# Fitting a nanobody to a ribonuclease P protein

How can a binder grip a surface that is both greasy and positively charged? This site, on the ribonuclease P protein component of a Bacillota bacterium, mixes valines and tyrosines with arginines and lysines, so a nanobody must cover nonpolar patches while accommodating polar neighbors. All structures and binding effects here come from computation, not experiment.

Target: MKVGRLTKNREFRQVYKQGQAYVGRYVVLYVLPRQSSKVTRTGFTVGKKVGGAVQRNRVRRRLKEAYGLLKPRIRAGYDLVFVARPRALTVRFQVLREEVRFLCTRAKLLIIKEGPISG

Starting nanobody: QVQLVESGGGLVQTGGSLRLSCAASGRLDYNVPIGWFRQAPGKEREFVSSINLFVDITFYANSVKGRFTISRDNAKNTVYLQMNSLKAEDTAVYYCAASRGGSRNRLRPESYDYWGQGTQVTVSS

Modelled complex:
Amino acid sequence: MKVGRLTKNREFRQVYKQGQAYVGRYVVLYVLPRQSSKVTRTGFTVGKKVGGAVQRNRVRRRLKEAYGLLKPRIRAGYDLVFVARPRALTVRFQVLREEVRFLCTRAKLLIIKEGPISG
Amino acid sequence: QVQLVESGGGLVQTGGSLRLSCAASGRLDYNVPIGWFRQAPGKEREFVSSINLFVDITFYANSVKGRFTISRDNAKNTVYLQMNSLKAEDTAVYYCAASRGGSRNRLRPESYDYWGQGTQVTVSS
């Protein structure tokens, strides 16, 4: 199984530099199309303004979980970075999940389902 | 509505330094990126530097790396551009710019919705 994640600082910086930003109440989503890619890679950033290390790790895990629920429906060919805003620390999981879905919808990242997957 | 006011331009000799300021009035409800651009006579407006306020990461055009530093004042709604080791080719009108959310490619002027009036920087031999 391929693992689609951003791991290098240079990869994150390229997404921040040239990616389109979709700003929510709790999360900012950056989207950078990748030429000729068959894989979408994802990164999660939680800045120190969110809280201490334990709190930041909790927010990161919740973002990963929220995205994971959508991941099967995400189009290939992108580098994505989700950035937690400070208010993400205290938001209910369902609300966070809905915002992640909303941002992905605004970015036109979701594959339309119509029964058995055709692609 | 956001208003941007640049200051700190002027005349300086090669090798000298200047510090530009960009003061934002009004509220940027979406924490949009702040960028510096410049335009020399007969040329298109080009990217100089920007700071991403969500992740506090800075970017520089290759022509200014190592000489220019962008920073922000956490106590004020102000962004600075420290320009050291100035060269004749740095002569231009410098503009500060901001964007409402949803902006694309931050190297392009088209990604910015708000612009200051500009401040002249002239570097003489």
């Amino acid at each position: 199984m391929k693992v689609g994640r951003l791991t290098k600082n240079r990869e994150f910086r390229q997404v921040y530099k040239q990616g389109q930003a979709y700003v929510g109440r709790y999360v900012v989503l950056y989207v950078l199309p990748r030429q000729s890619s068959k894989v979408t890679r994802t990164g999660f950033t939680v800045g120190k303004k969110v809280g201490g290390a334990v709190q930041r790790n909790r927010v990161r895990r919740r973002l990963k979980e929220a995205y994971g629920l959508l991941k099967p429906r995400i189009r290939a060919g992108y580098d994505l970075v989700f950035v937690a805003r400070p208010r993400a620390l205290t938001v209910r999981f369902q609300v966070l999940r809905e915002e992640v879905r909303f941002l992905c919808t605004r970015a036109k990242l979701l594959i339309i389902k119509e029964g058995p997957i055709s692609g | 509505q956001v208003q941007l006011v640049e200051s700190g331009g002027g005349l300086v000799q090669t090798g000298g330094s200047l510090r530009l300021s960009c003061a934002a009035s009004g509220r940027l409800d979406y924490n949009v990126p702040i960028g510096w651009f410049r335009q020399a006579p007969g040329k298109e407006r080009e990217f100089v530097s920007s700071i991403n306020l969500f992740v506090d990461i800075t970017f520089y055009a290759n022509s200014v790396k190592g000489r220019f530093t962008i920073s922000r004042d956490n106590a004020k709604n102000t962004v600075y551009l420290q320009m050291n080791s100035l060269k004749a080719e740095d002569t231009a009108v410098y503009y500060c710019a901001a964007s409402r959310g949803g902006s694309r490619n931050r190297l392009r002027p088209e990604s910015y919705d708000y612009w200051g009036q500009g401040t002249q920087v002239t570097v003489s031999s």

Numbering runs sequentially along each chain, without an antibody scheme. Substitutions are always in the binder, and each variant is compared with the parent, the best design so far.

## The CDR2 and CDR3 contact surface

What does p.Asp56Gly + p.Gly102Trp do? Asp56 has no lasting target contact, while Gly102 hydrogen-bonds through its backbone to target Gln20 and Ala21.

Result: The pair is predicted to impair binding severely, and no reliable bound arrangement emerges. Tryptophan may crowd the target strand, but the two substitutions cannot be separated.

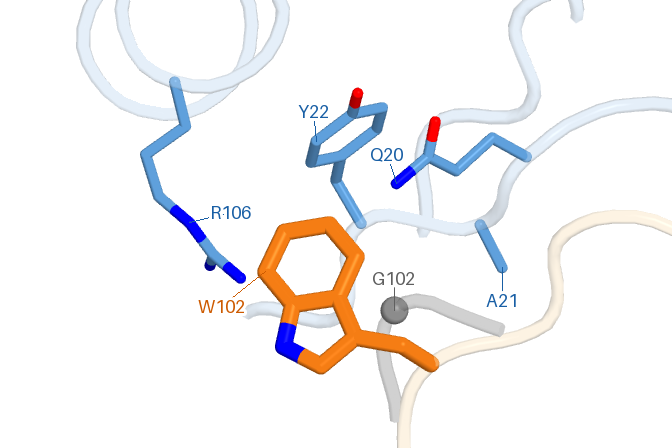
Here p.Gly102Trp is overlaid on the parent's pose near target Gln20, Ala21 and Tyr22, with the old side chain gray, the new one orange and target residues blue. Dashes in these pictures mark polar contacts in a single prediction; the text counts only contacts that most of the models share.

How does p.Gly102Leu fare alone, at that same contact with target Gln20 and Ala21?

Result: A weaker binder is expected. The Gln20 bond survives, but the Ala21 bond disappears. Glycine probably allows a close approach or backbone shape that larger residues resist.

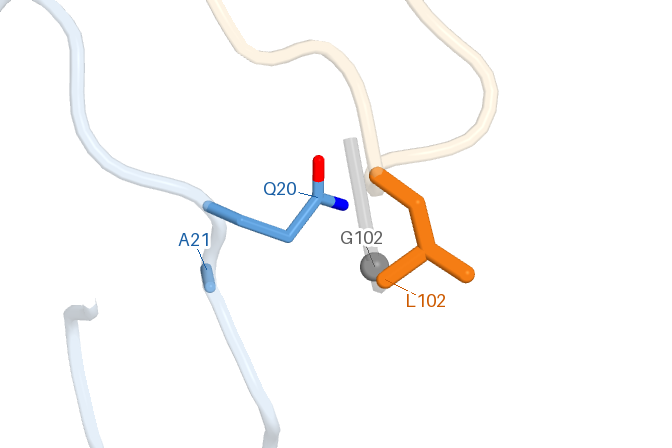
The p.Gly102Leu substitution beside target Gln20 and Ala21.

What follows from p.Phe59Asn, which replaces a ring resting against Arg13, Tyr16 and Lys17 on a target helix?

Result: Binding is predicted to diminish sharply, with no dependable placement on the target. Small, polar asparagine likely cannot cover the tyrosine and the hydrocarbon stems of arginine and lysine as phenylalanine does.

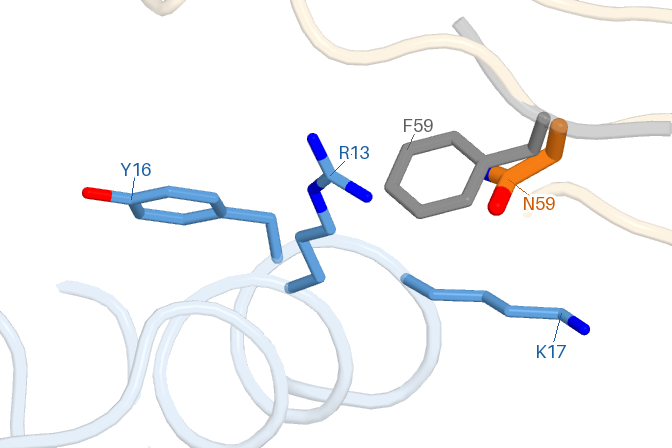
The p.Phe59Asn substitution with target Arg13, Tyr16 and Lys17.

What about p.Gly101Ser + p.Ser103Ala? Gly101 grazes target Ala21 and Val23, and Ser103 brushes target Gly19, Gln20 and Ala21.

Result: Predicted binding is essentially unchanged, so the parent stays. Ser101 hydrogen-bonds to the Ala21 backbone, while Ala103 remains in light contact. The new bond may merely replace one with water.

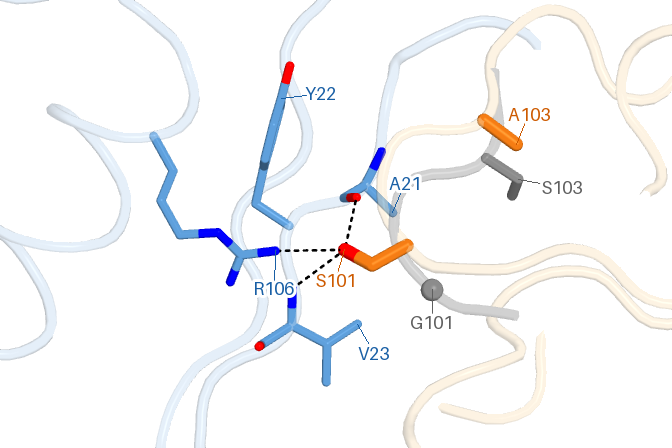
The p.Gly101Ser + p.Ser103Ala pair near target Ala21, Tyr22 and Val23.

How does the loop respond to p.Arg104Val + p.Asn105Asp? Arg104 lies against target Gln20, and Asn105 skims target Lys17 and Gln18.

Result: This variant is expected to be a much weaker binder. Both positions keep their contacts, leaving the loss unexplained, and Asp105 forms no salt bridge with Lys17.

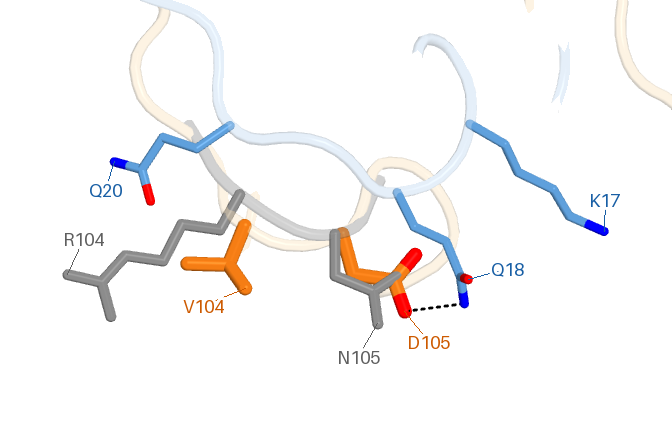
The p.Arg104Val + p.Asn105Asp pair near target Lys17, Gln18 and Gln20.

What happens with p.Phe54Tyr + p.Leu107Trp? Phe54 covers target Val23, Val28 and Arg85, while Leu107 leans on target Lys17.

Result: Together they are predicted to impair binding greatly. Trp107 still meets Lys17, but Tyr54 loses Val23. Binder Phe59 also leaves Arg13, and binder Arg106 loses its backbone bond to Lys17. The larger rings may unsettle the fit.

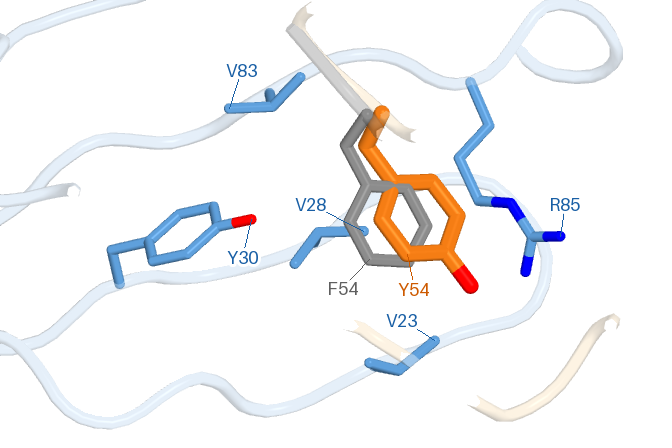
The p.Phe54Tyr substitution among target Val23, Val28, Tyr30, Val83 and Arg85.

What does p.Leu107Phe alone make of the contact with target Lys17?

Result: It is predicted to diminish binding. The contact persists, so the cause is unclear, though flexible leucine may fit here more easily than either aromatic ring.

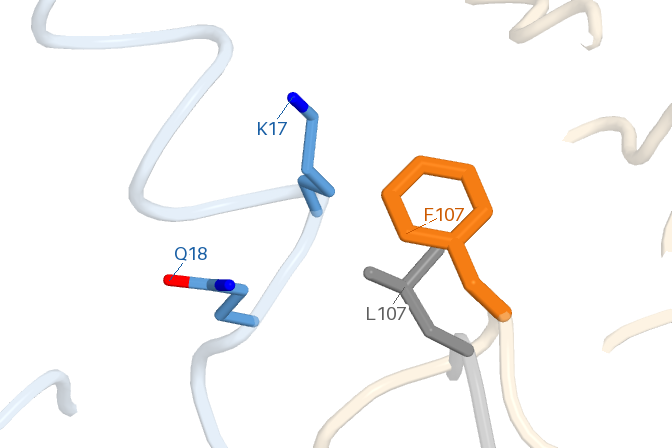
The p.Leu107Phe substitution beside target Lys17 and Gln18.

What if p.Arg104Glu reverses the charge lying against target Gln20?

Result: The variant is expected to bind more weakly. Glutamate still meets Gln20, so contacts offer no explanation. Arginine's reach or its role in shaping the loop might matter, which would also fit the valine variant.

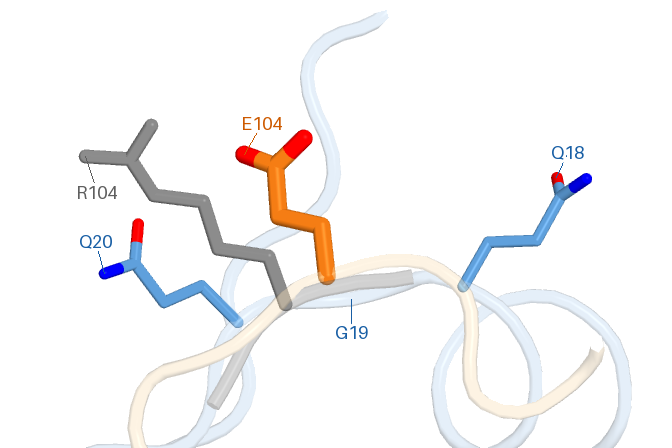
The p.Arg104Glu substitution near target Gln18, Gly19 and Gln20.

## Target Tyr30 and the surrounding loops

What comes of p.Asn52Asp, where asparagine hydrogen-bonds to target Tyr30?

Result: This substitution is predicted to boost binding and enters the parent. Asp52 keeps the bond and also nestles against Tyr30; a carboxylate probably accepts the tyrosine's hydrogen bond more strongly than an amide.

CDR3 contacts shift too. Binder Gly102 loses its bonds to target Gln20 and Ala21, Asn105 settles against target Gln18, and Arg106 trades a bond to the target backbone at Gly19 for one at Tyr16.

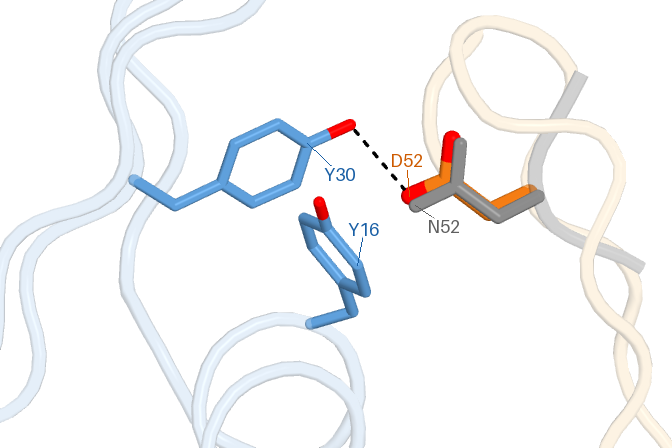
The p.Asn52Asp substitution with target Tyr16 and Tyr30.

How does p.Tyr30Asp + p.Val55Met compare? The binder's own Tyr30 has no persistent contact, while Val55 sits against target Tyr16 and Val83.

Result: The pair is predicted to impair binding. Asp30 remains unengaged, and Met55 keeps valine's partners. Binder Phe54 shifts from target Val23 to Val83, while binder Asn31 and Asp56 reach target Val23 and Lys48, respectively. Methionine's length may displace its neighbors, though either substitution could be responsible.

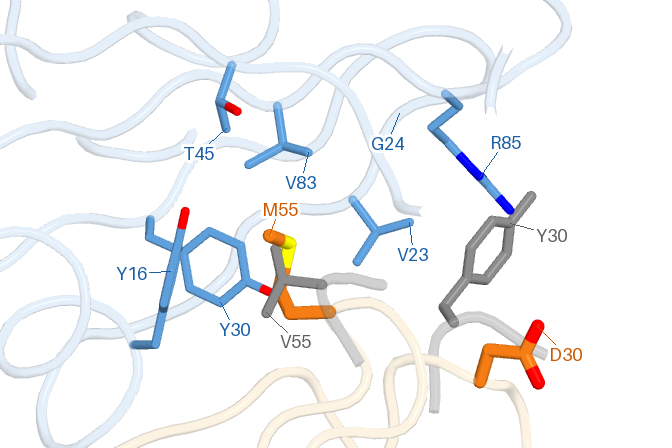
The p.Tyr30Asp + p.Val55Met pair near target Tyr16, Val23, Val83 and Arg85.

What is the effect of p.Asn31Thr + p.Ser103Gly? Asn31 makes no regular contact, and Ser103 now shares a backbone hydrogen bond with target Ala21.

Result: A stronger binder is expected, and both substitutions carry forward. Thr31 stays unengaged, and Gly103 only brushes target residues 19 to 21. Binder Asn105 leaves Gln18, but Asp29 gains a backbone bond to target Arg85 and Gly102 regains its bond to Gln20. The loops may settle more comfortably, though neither substitution can be credited alone.

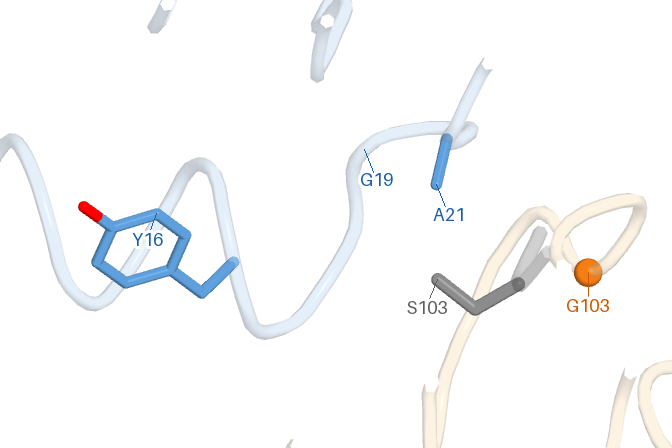
The p.Ser103Gly substitution near target Tyr16, Gly19 and Ala21.

## The target's strands and neighboring helix

What does p.Phe54Tyr + p.Gly101Phe bring? Phe54 lies over target Val23, Val28 and Arg85, and Gly101 grazes target Gln20 and Ala21.

Result: The combination is predicted to diminish binding markedly. Tyr54 loses Arg85, and Phe101 adds bulk without closer contact. A hydroxyl may suit the valine patch poorly, but the ring at 101 could equally strain CDR3.

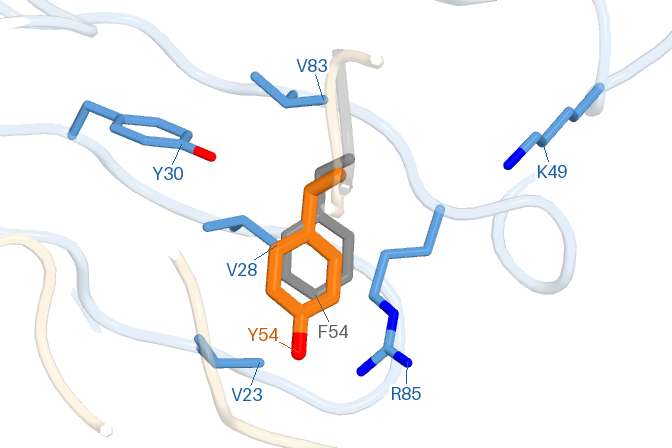
The p.Phe54Tyr substitution with target Val23, Val28, Val83 and Arg85.

Where does p.Asp29Phe + p.Ile57Glu lead? The Asp29 backbone bonds to target Arg85, and Ile57 rests on target Tyr16.

Result: This variant is expected to be a weaker binder. Glu57 keeps Tyr16 and forms a salt bridge with target Arg13, and binder Asn105 returns to Gln18, but Phe29 loses the Arg85 bond. That loss may outweigh the salt bridge, since exposed ion pairs often contribute little.

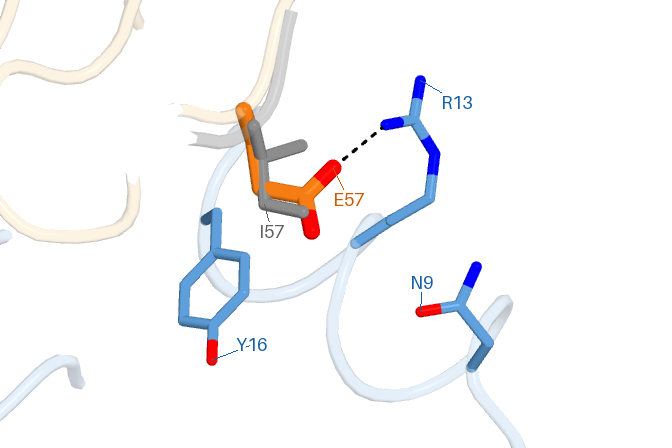
The p.Ile57Glu substitution near target Asn9, Arg13 and Tyr16.

How about p.Tyr30Lys + p.Phe54Trp? Binder Tyr30 now touches target Val23 and Gly24, alongside Phe54 on Val23, Val28 and Arg85.

Result: Predicted binding is heavily impaired. Trp54 keeps phenylalanine's partners, but Lys30 disengages and binder Asp29 loses its Arg85 bond. Lysine may be unwelcome on this basic surface, or tryptophan may push CDR1 away.

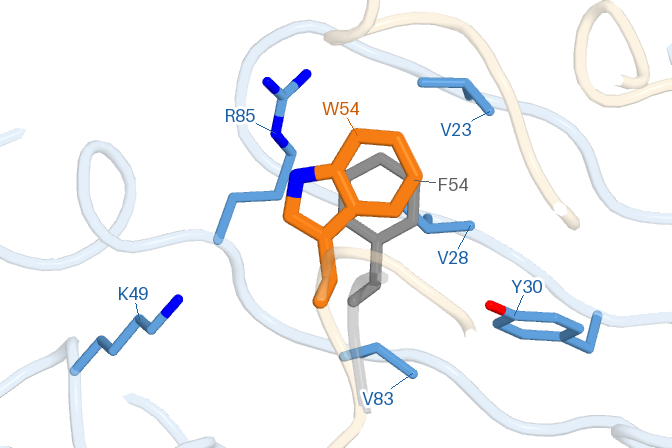
The p.Phe54Trp substitution among target Val23, Val28, Val83 and Arg85.

What happens under p.Asp52Asn + p.Phe59Leu? Asp52 bonds to and lies against target Tyr30, while Phe59 spans target Arg13, Tyr16 and Lys17.

Result: A far weaker binder is expected. Asn52 keeps only the hydrogen bond, and Leu59 reaches only Lys17. Undoing the earlier gain at 52 probably contributes, and leucine, like asparagine, seems unable to replace the broad ring at 59.

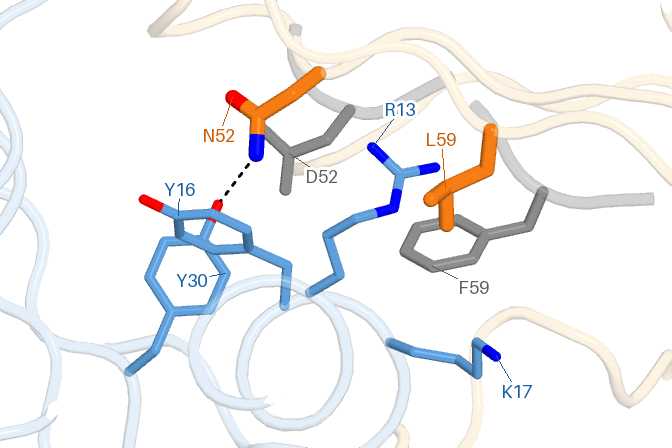
The p.Asp52Asn + p.Phe59Leu pair with target Arg13, Tyr16, Lys17 and Tyr30.

What does p.Val55Thr + p.Ile57Thr do? Both old residues touch target Tyr16, and Val55 also meets target Val83.

Result: The pair is predicted to improve binding and is kept. Thr55 preserves valine's contacts, while Thr57 touches Arg13 as well as Tyr16. Threonine retains a branched shape while adding polarity, which may suit this partly polar edge. The individual contributions remain unknown.

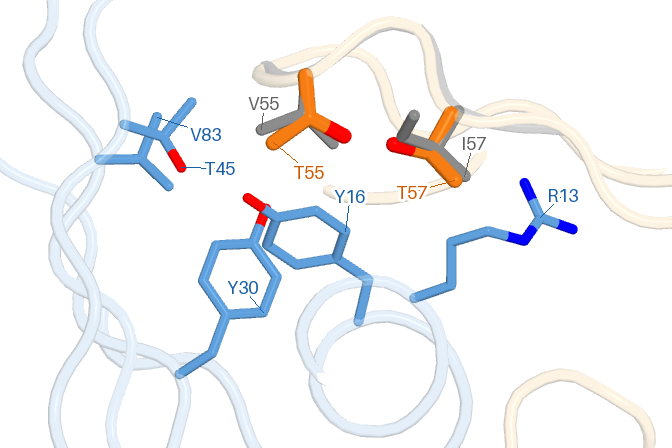
The p.Val55Thr + p.Ile57Thr pair near target Arg13, Tyr16, Tyr30 and Val83.

## The whole interface

The best design carries p.Asn31Thr + p.Asn52Asp + p.Val55Thr + p.Ile57Thr + p.Ser103Gly. It is expected to be a much stronger binder than the starting nanobody, and its interface is confidently modelled.

Final nanobody: QVQLVESGGGLVQTGGSLRLSCAASGRLDYTVPIGWFRQAPGKEREFVSSIDLFTDTTFYANSVKGRFTISRDNAKNTVYLQMNSLKAEDTAVYYCAASRGGGRNRLRPESYDYWGQGTQVTVSS

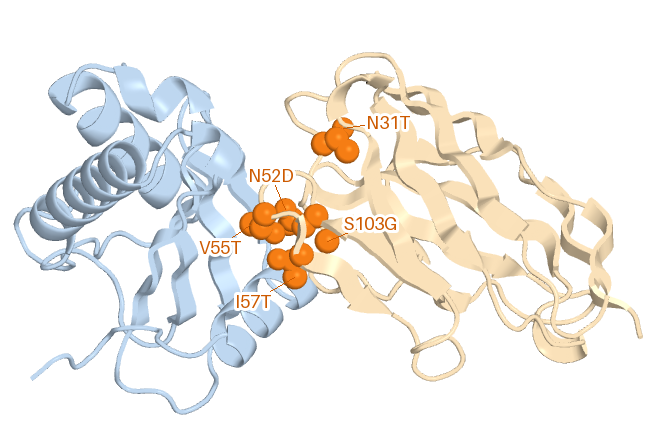
The final complex, with the target pale blue, the binder pale orange and the side chains that differ from the start as orange spheres.

What does this target want? The predictions favor a CDR2 with aspartate at 52 to engage target Tyr30, phenylalanine at 59 across target Arg13, Tyr16 and Lys17, and compact threonines at 55 and 57 around target Tyr16. They also favor keeping Phe54 over target Val23 and Val28, although its replacements always accompanied other substitutions.

In CDR3, they favor small residues at 101 to 103, particularly Gly102, along the target strand at Gln20 and Ala21. Arginine is preferred at 104 against target Gln20, and leucine at 107 against target Lys17. Binder Arg106 bonds to the neighboring target backbone, while CDR1 contributes Asp29 at target Arg85 and Tyr30 at target Val23.

The predictions disfavor bulk in the CDR3 glycine stretch, aromatic rings at 107 and loss of the ring at 59. Nor do they reward negative charge everywhere on this basic target: among the variants that add it, only the one placing aspartate against target Tyr30 is predicted to boost binding.